The target is a 3'-5' exoribonuclease from Enterobacteriaceae.

Target sequence: MFTHLMVDLETMGKKPGAPIVSIGAVFFDPSSGKTGAEFYQVINLESSMSFGARPDASTILWWLKQSSEARSAIVVDDTVGLLEALELFLDFIAENAANGSRTVQLWGNGSSFDCSLLEAAFELADTPFPIPHWNYRDVRTVVELGKAVGLNSRYEIPFEGDQHNALADARHQVKYVSAIWQRLTAI

Starting binder: RRRRSRRSEEVRRRMEELYRRMVETDDTREFIRAWREMFALGKGSPDDRELYKEFIKEAREEFRR

The two are predicted to dock like this:
Amino acid sequence: MFTHLMVDLETMGKKPGAPIVSIGAVFFDPSSGKTGAEFYQVINLESSMSFGARPDASTILWWLKQSSEARSAIVVDDTVGLLEALELFLDFIAENAANGSRTVQLWGNGSSFDCSLLEAAFELADTPFPIPHWNYRDVRTVVELGKAVGLNSRYEIPFEGDQHNALADARHQVKYVSAIWQRLTAI
Amino acid sequence: RRRRSRRSEEVRRRMEELYRRMVETDDTREFIRAWREMFALGKGSPDDRELYKEFIKEAREEFRR
């Protein structure tokens, strides 16, 4: 059973209120590096916009410059609406969190992006978000601590899977965050 | 003059009870069940939908404390 949850979002914008186009999430234990249940959901862009989500131009243009493979991961025929995606995410937490959602440590890269955009999506859909903000954790801070003790784990651990896929990115973040965590706590 | 119906008072009381359960529980399944029941009550009328939105906004504030 796990209490740490790594989340990675693919989005059509950089600010809270932007459409989330996919959620990738992985439960993990940073002290052992073990992983638990995984979540992946592509979210219908039109649905997010109907709730008031607003894409930004620079992010749209960025997607147009990505590979066909990266774009095809978020352009799928059988998408899920925003409200249903958030319900599935809450059910995933309910089924897999060791001590309930209030103890979940939610990781973002950075937390000011992934955690904030996730919060904003719940707000747009008038849906409660049960993870307290003081449990947000920041991958970028851990990476800087790793560098301070001579670790460059983010760049030395091989990436596996499709880059810019939210679940593949979340898995990769778990690997290097756990490596740094273990080095910092080994004494 | 607005007259408070018995039904309107019953919905508010029930929604407040569900809100308390939702924000006080440590069990995420109980959280989701309470939320879903509040959501269903909010479909009863436009006034019920506005009341639902008020409670969800209050829940967000509670989890930020």

All structures and changes in binding here are predictions, not measurements.

## Step 1: positions 25 and 28

What does T25Q+T28F do to the starting binder?

The predicted effect is neutral, so the starting binder remains the working design. Q25 loses a faint contact with target R102. F28 gives up threonine's hydrogen bonds to target S101 but reaches L90, I93 and P130, while binder D26 gains hydrogen bonds to target S101 and R102. These gains may offset the losses.

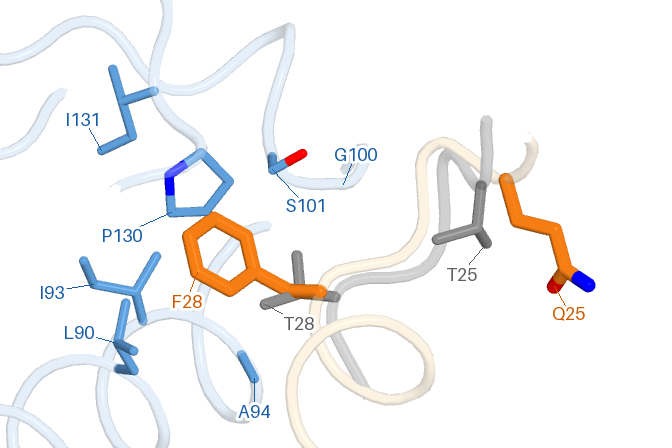
T25Q+T28F near target L90, A94 and S101, with old side chains gray, new ones orange and target residues blue. Each close-up shows one of several predicted models, with close polar atoms joined by dashes; a bond that most other predictions lack is treated as absent in the text.

## Step 2: positions 36 and 63

How does R36H+F63W fare?

It ranks far lower. Binder R36 normally forms a salt bridge with target D91, and binder F63 rests against target R102 and P130. Mostly uncharged histidine probably weakens the bridge, and tryptophan adds bulk, but the variant cannot be placed reliably enough to check either idea.

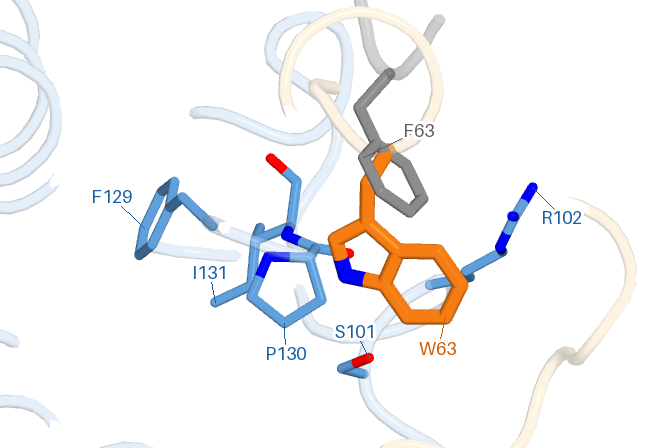
F63W overlaid on the earlier pose, beside target R102 and P130.

## Step 3: the same pair again

What about R36N+F63M?

The predicted effect is negative. Neutral N36 loses the bridge to target D91, and the binder sits differently, with M63 against target A57, S58 and L61. One or both original residues may help set its orientation.

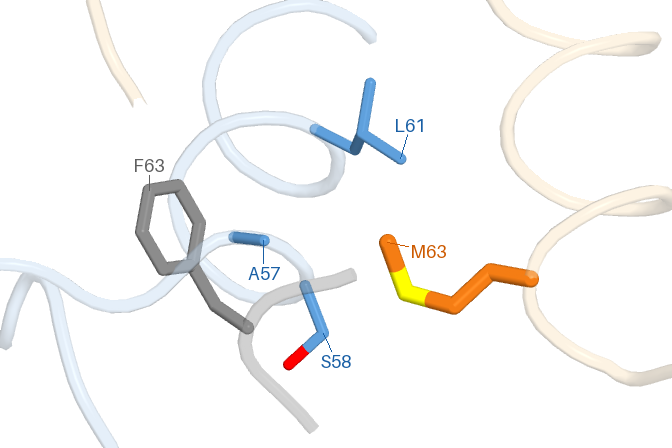
F63M near target A57, S58 and L61, with the old binder overlaid on the new pose.

## Step 4: positions 31 and 35

What follows from F31Q+W35Y in the binder's second helix?

The design ranks much lower, with no dependable model of the complex. In the working design, F31 covers target P128 and P130, while W35 spans target L83, E87, L90, T127 and P128. Smaller, more polar replacements probably cover this largely hydrophobic surface less well.

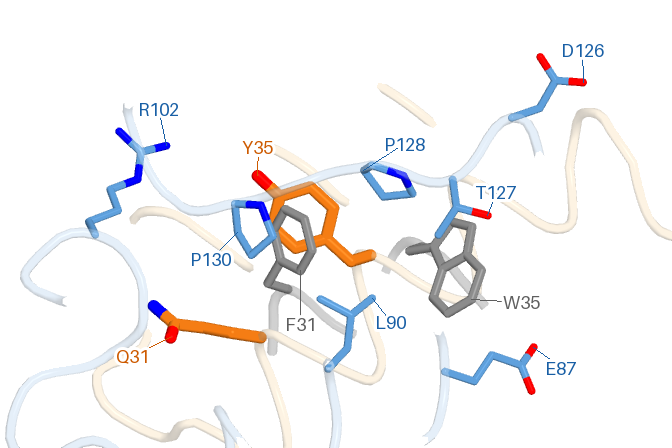
F31Q+W35Y overlaid on the earlier pose, near target E87, L90, P128 and P130.

## Step 5: positions 63 and 64

How do two leucines, F63L+R64L, perform at the end of the third helix?

Their predicted effect is strongly negative, and the binder's placement becomes uncertain. L64 cannot reproduce arginine's salt bridge with target E119, and L63 removes the ring beside target R102 and P130. The pair does not reveal which change matters.

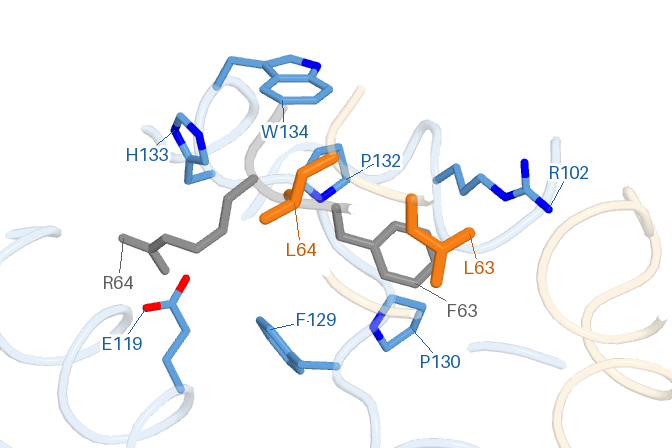
F63L+R64L beside target R102, E119, P130 and H133.

## Step 6: positions 31 and 53

Where does F31N+K53H rank?

Far lower, and no convincing bound arrangement emerges. Short, polar asparagine seems a poor substitute for a ring lying on target P128 and P130. Histidine may also disturb the contact between binder K53 and target D126.

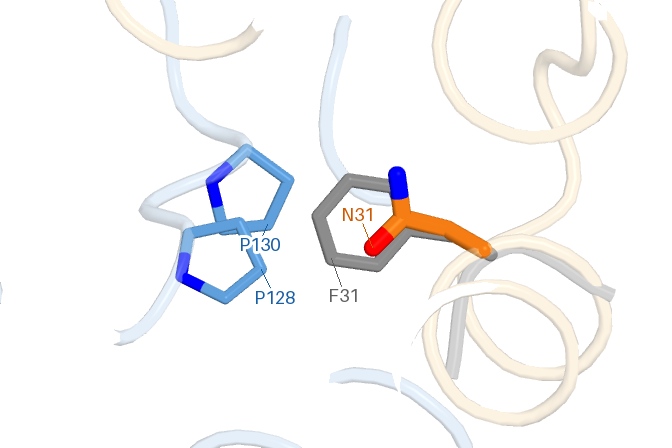
F31N overlaid on the earlier pose, beside target P128 and P130.

## Step 7: positions 24 and 63

What happens when E24Q+F63E relocates a negative charge?

The variant ranks lower. Q24, in the first helix, loses a marginal contact with target R102. E63 forms a salt bridge with that arginine, and binder R64 gains one with target E123, but the packing against target P130 disappears. The new charge pairs apparently do not repay that loss.

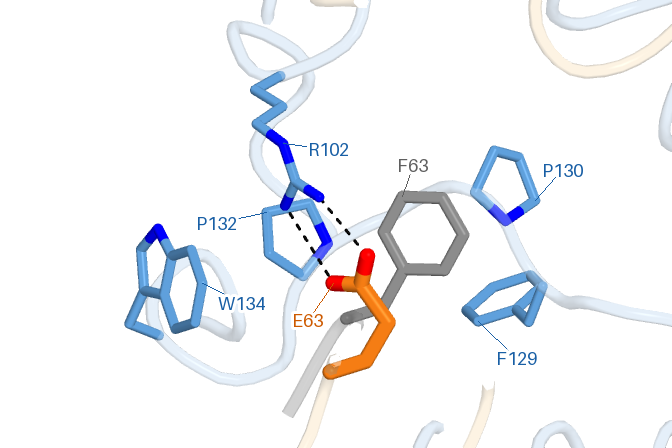
F63E near target R102 and P130.

## Step 8: positions 32 and 60

What is the effect of I32L+R60Q?

The predicted effect is positive, and this becomes the working design. L32 keeps isoleucine's contact with target L90 and also reaches D91. Q60 trades a salt bridge with target E123 for packing against P128 and F129 and a hydrogen bond to the F129 backbone. Glutamine's amide plausibly suits this loop, though either substitution could drive the gain. Meanwhile, binder W35 loses contact with target L90, and binder I56 with target T127.

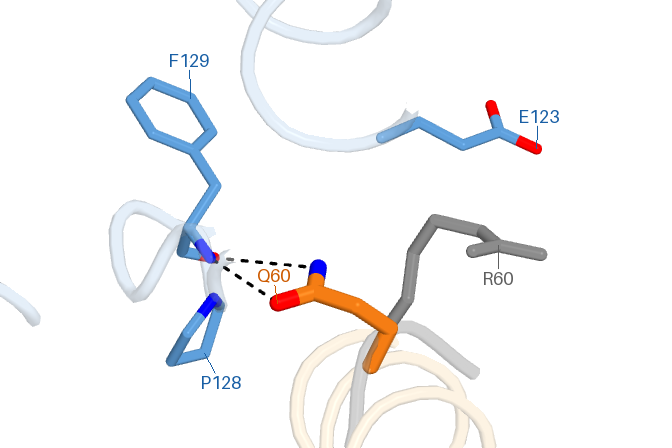
R60Q with target E123, P128 and F129.

## Step 9: positions 28 and 56

How does the new working design respond to T28V+I56K?

It ranks far lower with these substitutions, and its placement is unreliable. Valine resembles threonine in shape but lacks the hydroxyl for hydrogen bonding to target S101. Lysine brings a charge where binder I56 meets the nonpolar ring of target P128. Either could be costly.

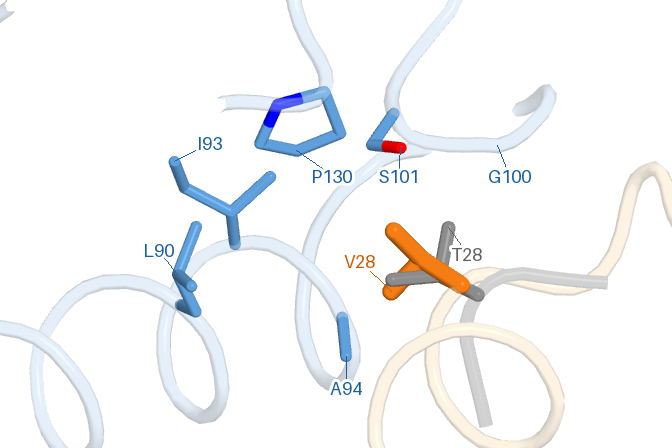
T28V near target A94, G100 and S101.

## Step 10: positions 29 and 56

What does R29L+I56E do?

The predicted effect is sharply negative, leaving no trustworthy contacts to inspect. Binder R29 only grazes target A94, so suspicion falls more on E56, which would put a charge against target P128, as lysine would.

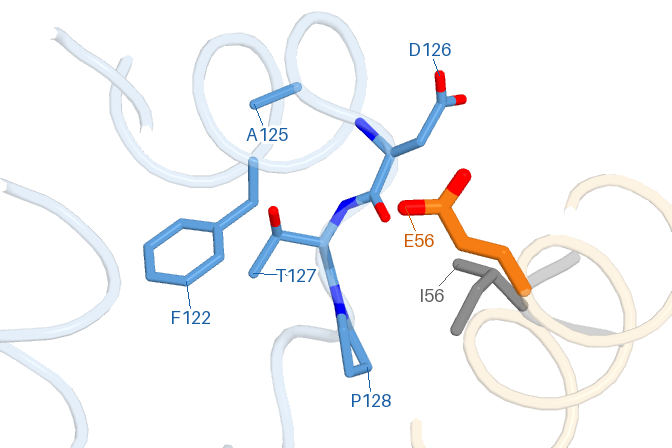
I56E overlaid on the earlier pose, near target D126, T127 and P128.

## Step 11: positions 32 and 64

How does L32F+R64T compare?

It ranks much lower, without a credible bound structure. Phenylalanine may be too bulky where binder L32 meets target L90 and D91. Threonine may be too short to reach target H133, against which binder R64 now lies.

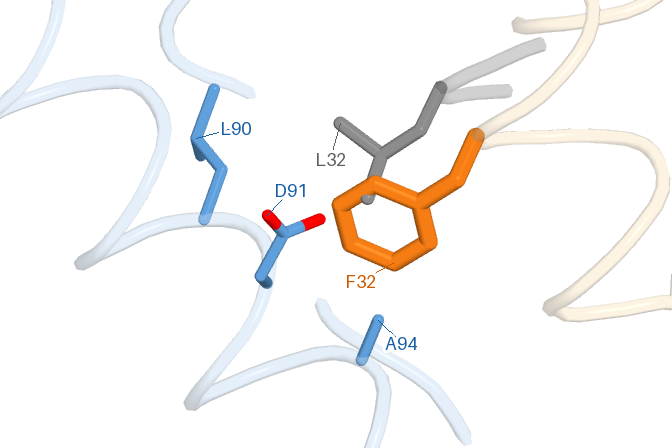
L32F overlaid on the earlier pose, beside target L90, D91 and A94.

## Step 12: positions 29 and 32

And R29F+L32N?

Again the predicted effect is strongly negative, and the binding geometry is unresolved. Polar asparagine is probably a poorer partner than leucine for target L90. F29 also replaces a charged residue at the rim, near target A94, with a hydrophobic ring.

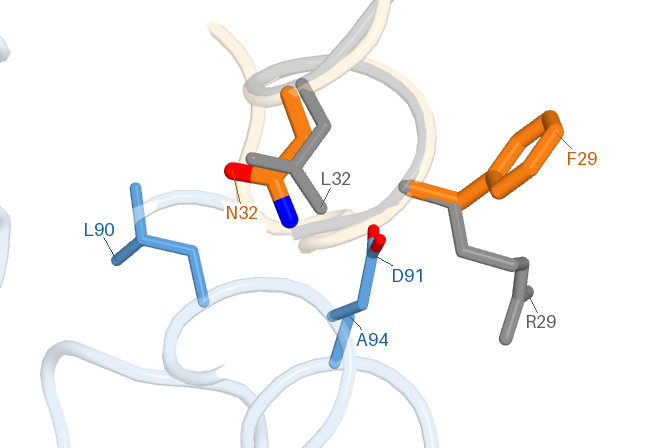
R29F+L32N overlaid on the earlier pose, near target L90, D91 and A94.

## Step 13: positions 56 and 64

What comes of I56A+R64Q?

The variant ranks higher, and both substitutions are carried forward. Where arginine simply leans on target H133, Q64 hydrogen bonds to that side chain and to the backbone of target I131 and H133, while packing against P132. A56 still touches target P128, which binder A59 and F63 now also reach, perhaps because alanine lets the helix settle closer. These gains seem to outweigh the contacts lost between binder W35 and target P128, and between the binder Q60 and target F129, where a hydrogen bond survives.

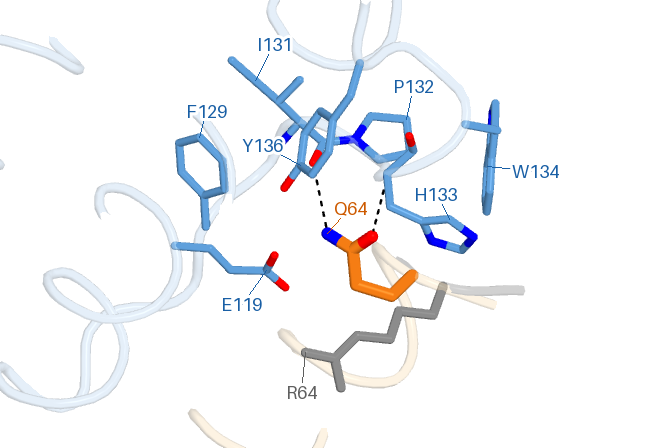
R64Q with target I131, P132 and H133.

## Step 14: positions 36 and 65

Where does R36W+R65E leave the design?

It ranks far lower and has no well-defined position on the target. By now binder R36 forms salt bridges with target E87 and D91, which tryptophan cannot do. Since the binder's terminal R65 only brushes target W134, losing those bridges is the likelier cause.

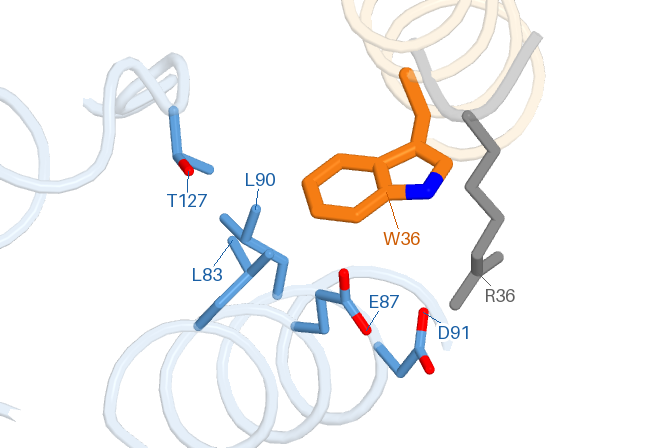
R36W near target E87, L90 and D91.

## Step 15: positions 29 and 35

What results from R29F+W35N?

The predicted effect is large and negative. F29 packs more fully than arginine against target A94 and E95, but N35 touches only target P128, abandoning tryptophan's contacts with L83, E87 and T127. Binder R36 also loses its bridge to target E87, and binder L32 its contact with target D91. Despite new contacts from binder M22 and Q60, removing the large ring appears to loosen the second helix's modelled grip.

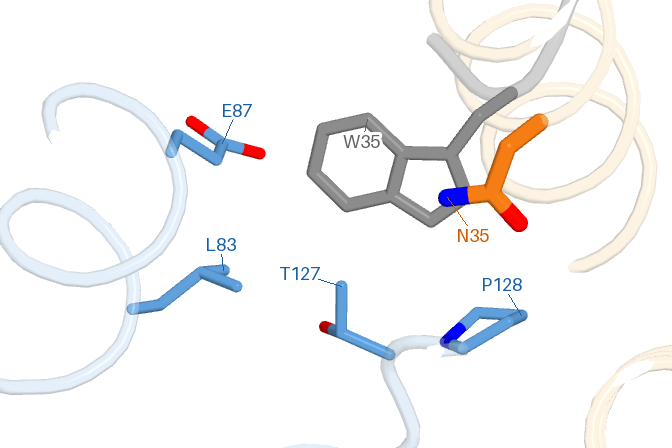
W35N with target L83, E87, T127 and P128.

## Step 16: positions 31 and 63

How does F31Y+F63L fare?

It ranks higher and becomes the working design. Y31 keeps a ring against target P130 and adds a hydrogen bond to the P128 backbone. L63 only skims target R102, P128 and P130, where phenylalanine makes firmer contact. Binder M22 gains packing against target P128, and binder Q64 a hydrogen bond to the target F129 backbone. Because F63L is tolerated here, R64L looks the likelier culprit in step 5, although the surrounding sequence differs.

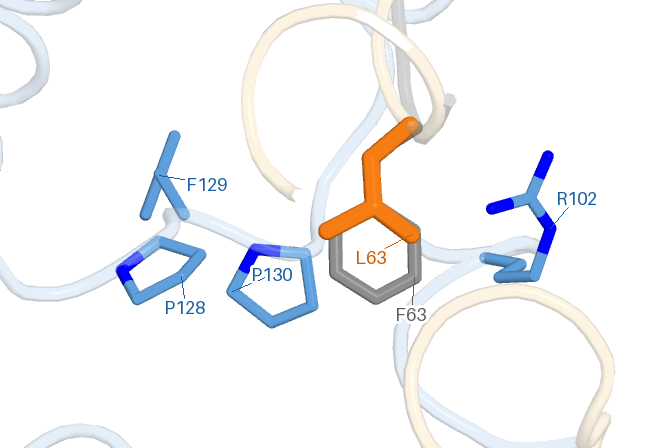
F63L beside target R102, P128, F129 and P130.

## What the predictions favor

The best design carries F31Y+I32L+I56A+R60Q+F63L+R64Q. It ranks far higher than the starting binder, and its interface is predicted with confidence.

Final binder: RRRRSRRSEEVRRRMEELYRRMVETDDTREYLRAWREMFALGKGSPDDRELYKEFAKEAQEELQR

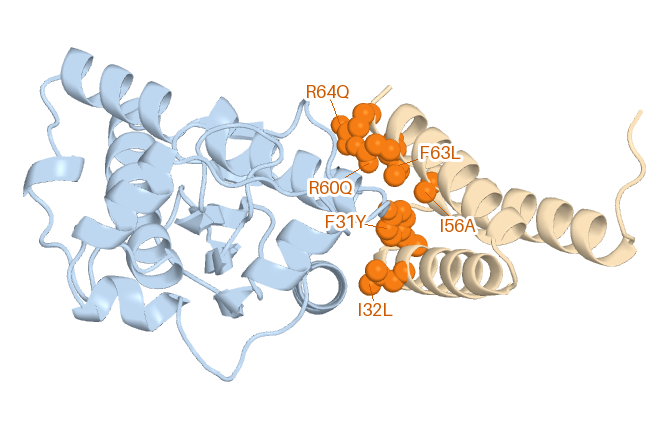
The final complex, with the target pale blue, the binder pale orange and side chains that differ from the start as orange spheres.

Every step pairs two substitutions, so preferences at single positions are inferences. On the binder's second helix, the predictions favor tyrosine at 31 against target P128 and P130, leucine at 32 against target L90, tryptophan at 35 across target L83, E87 and T127, and arginine at 36 beside the target's acidic E87 and D91. Binder T28 hydrogen bonds to target S101, although phenylalanine appears tolerable there.

On the third helix, they favor a small nonpolar residue at 56 against target P128, and glutamines at 60 and 64 that hydrogen bond to the target's loop backbone from F129 to H133. Binder position 63 need not be aromatic.

The substitutions to avoid, as far as these predictions go, are polar amides at 31, 32 or 35, a bulky ring at 32, loss of the positive charge at 36, either charge at 56, and leucine or threonine at 64.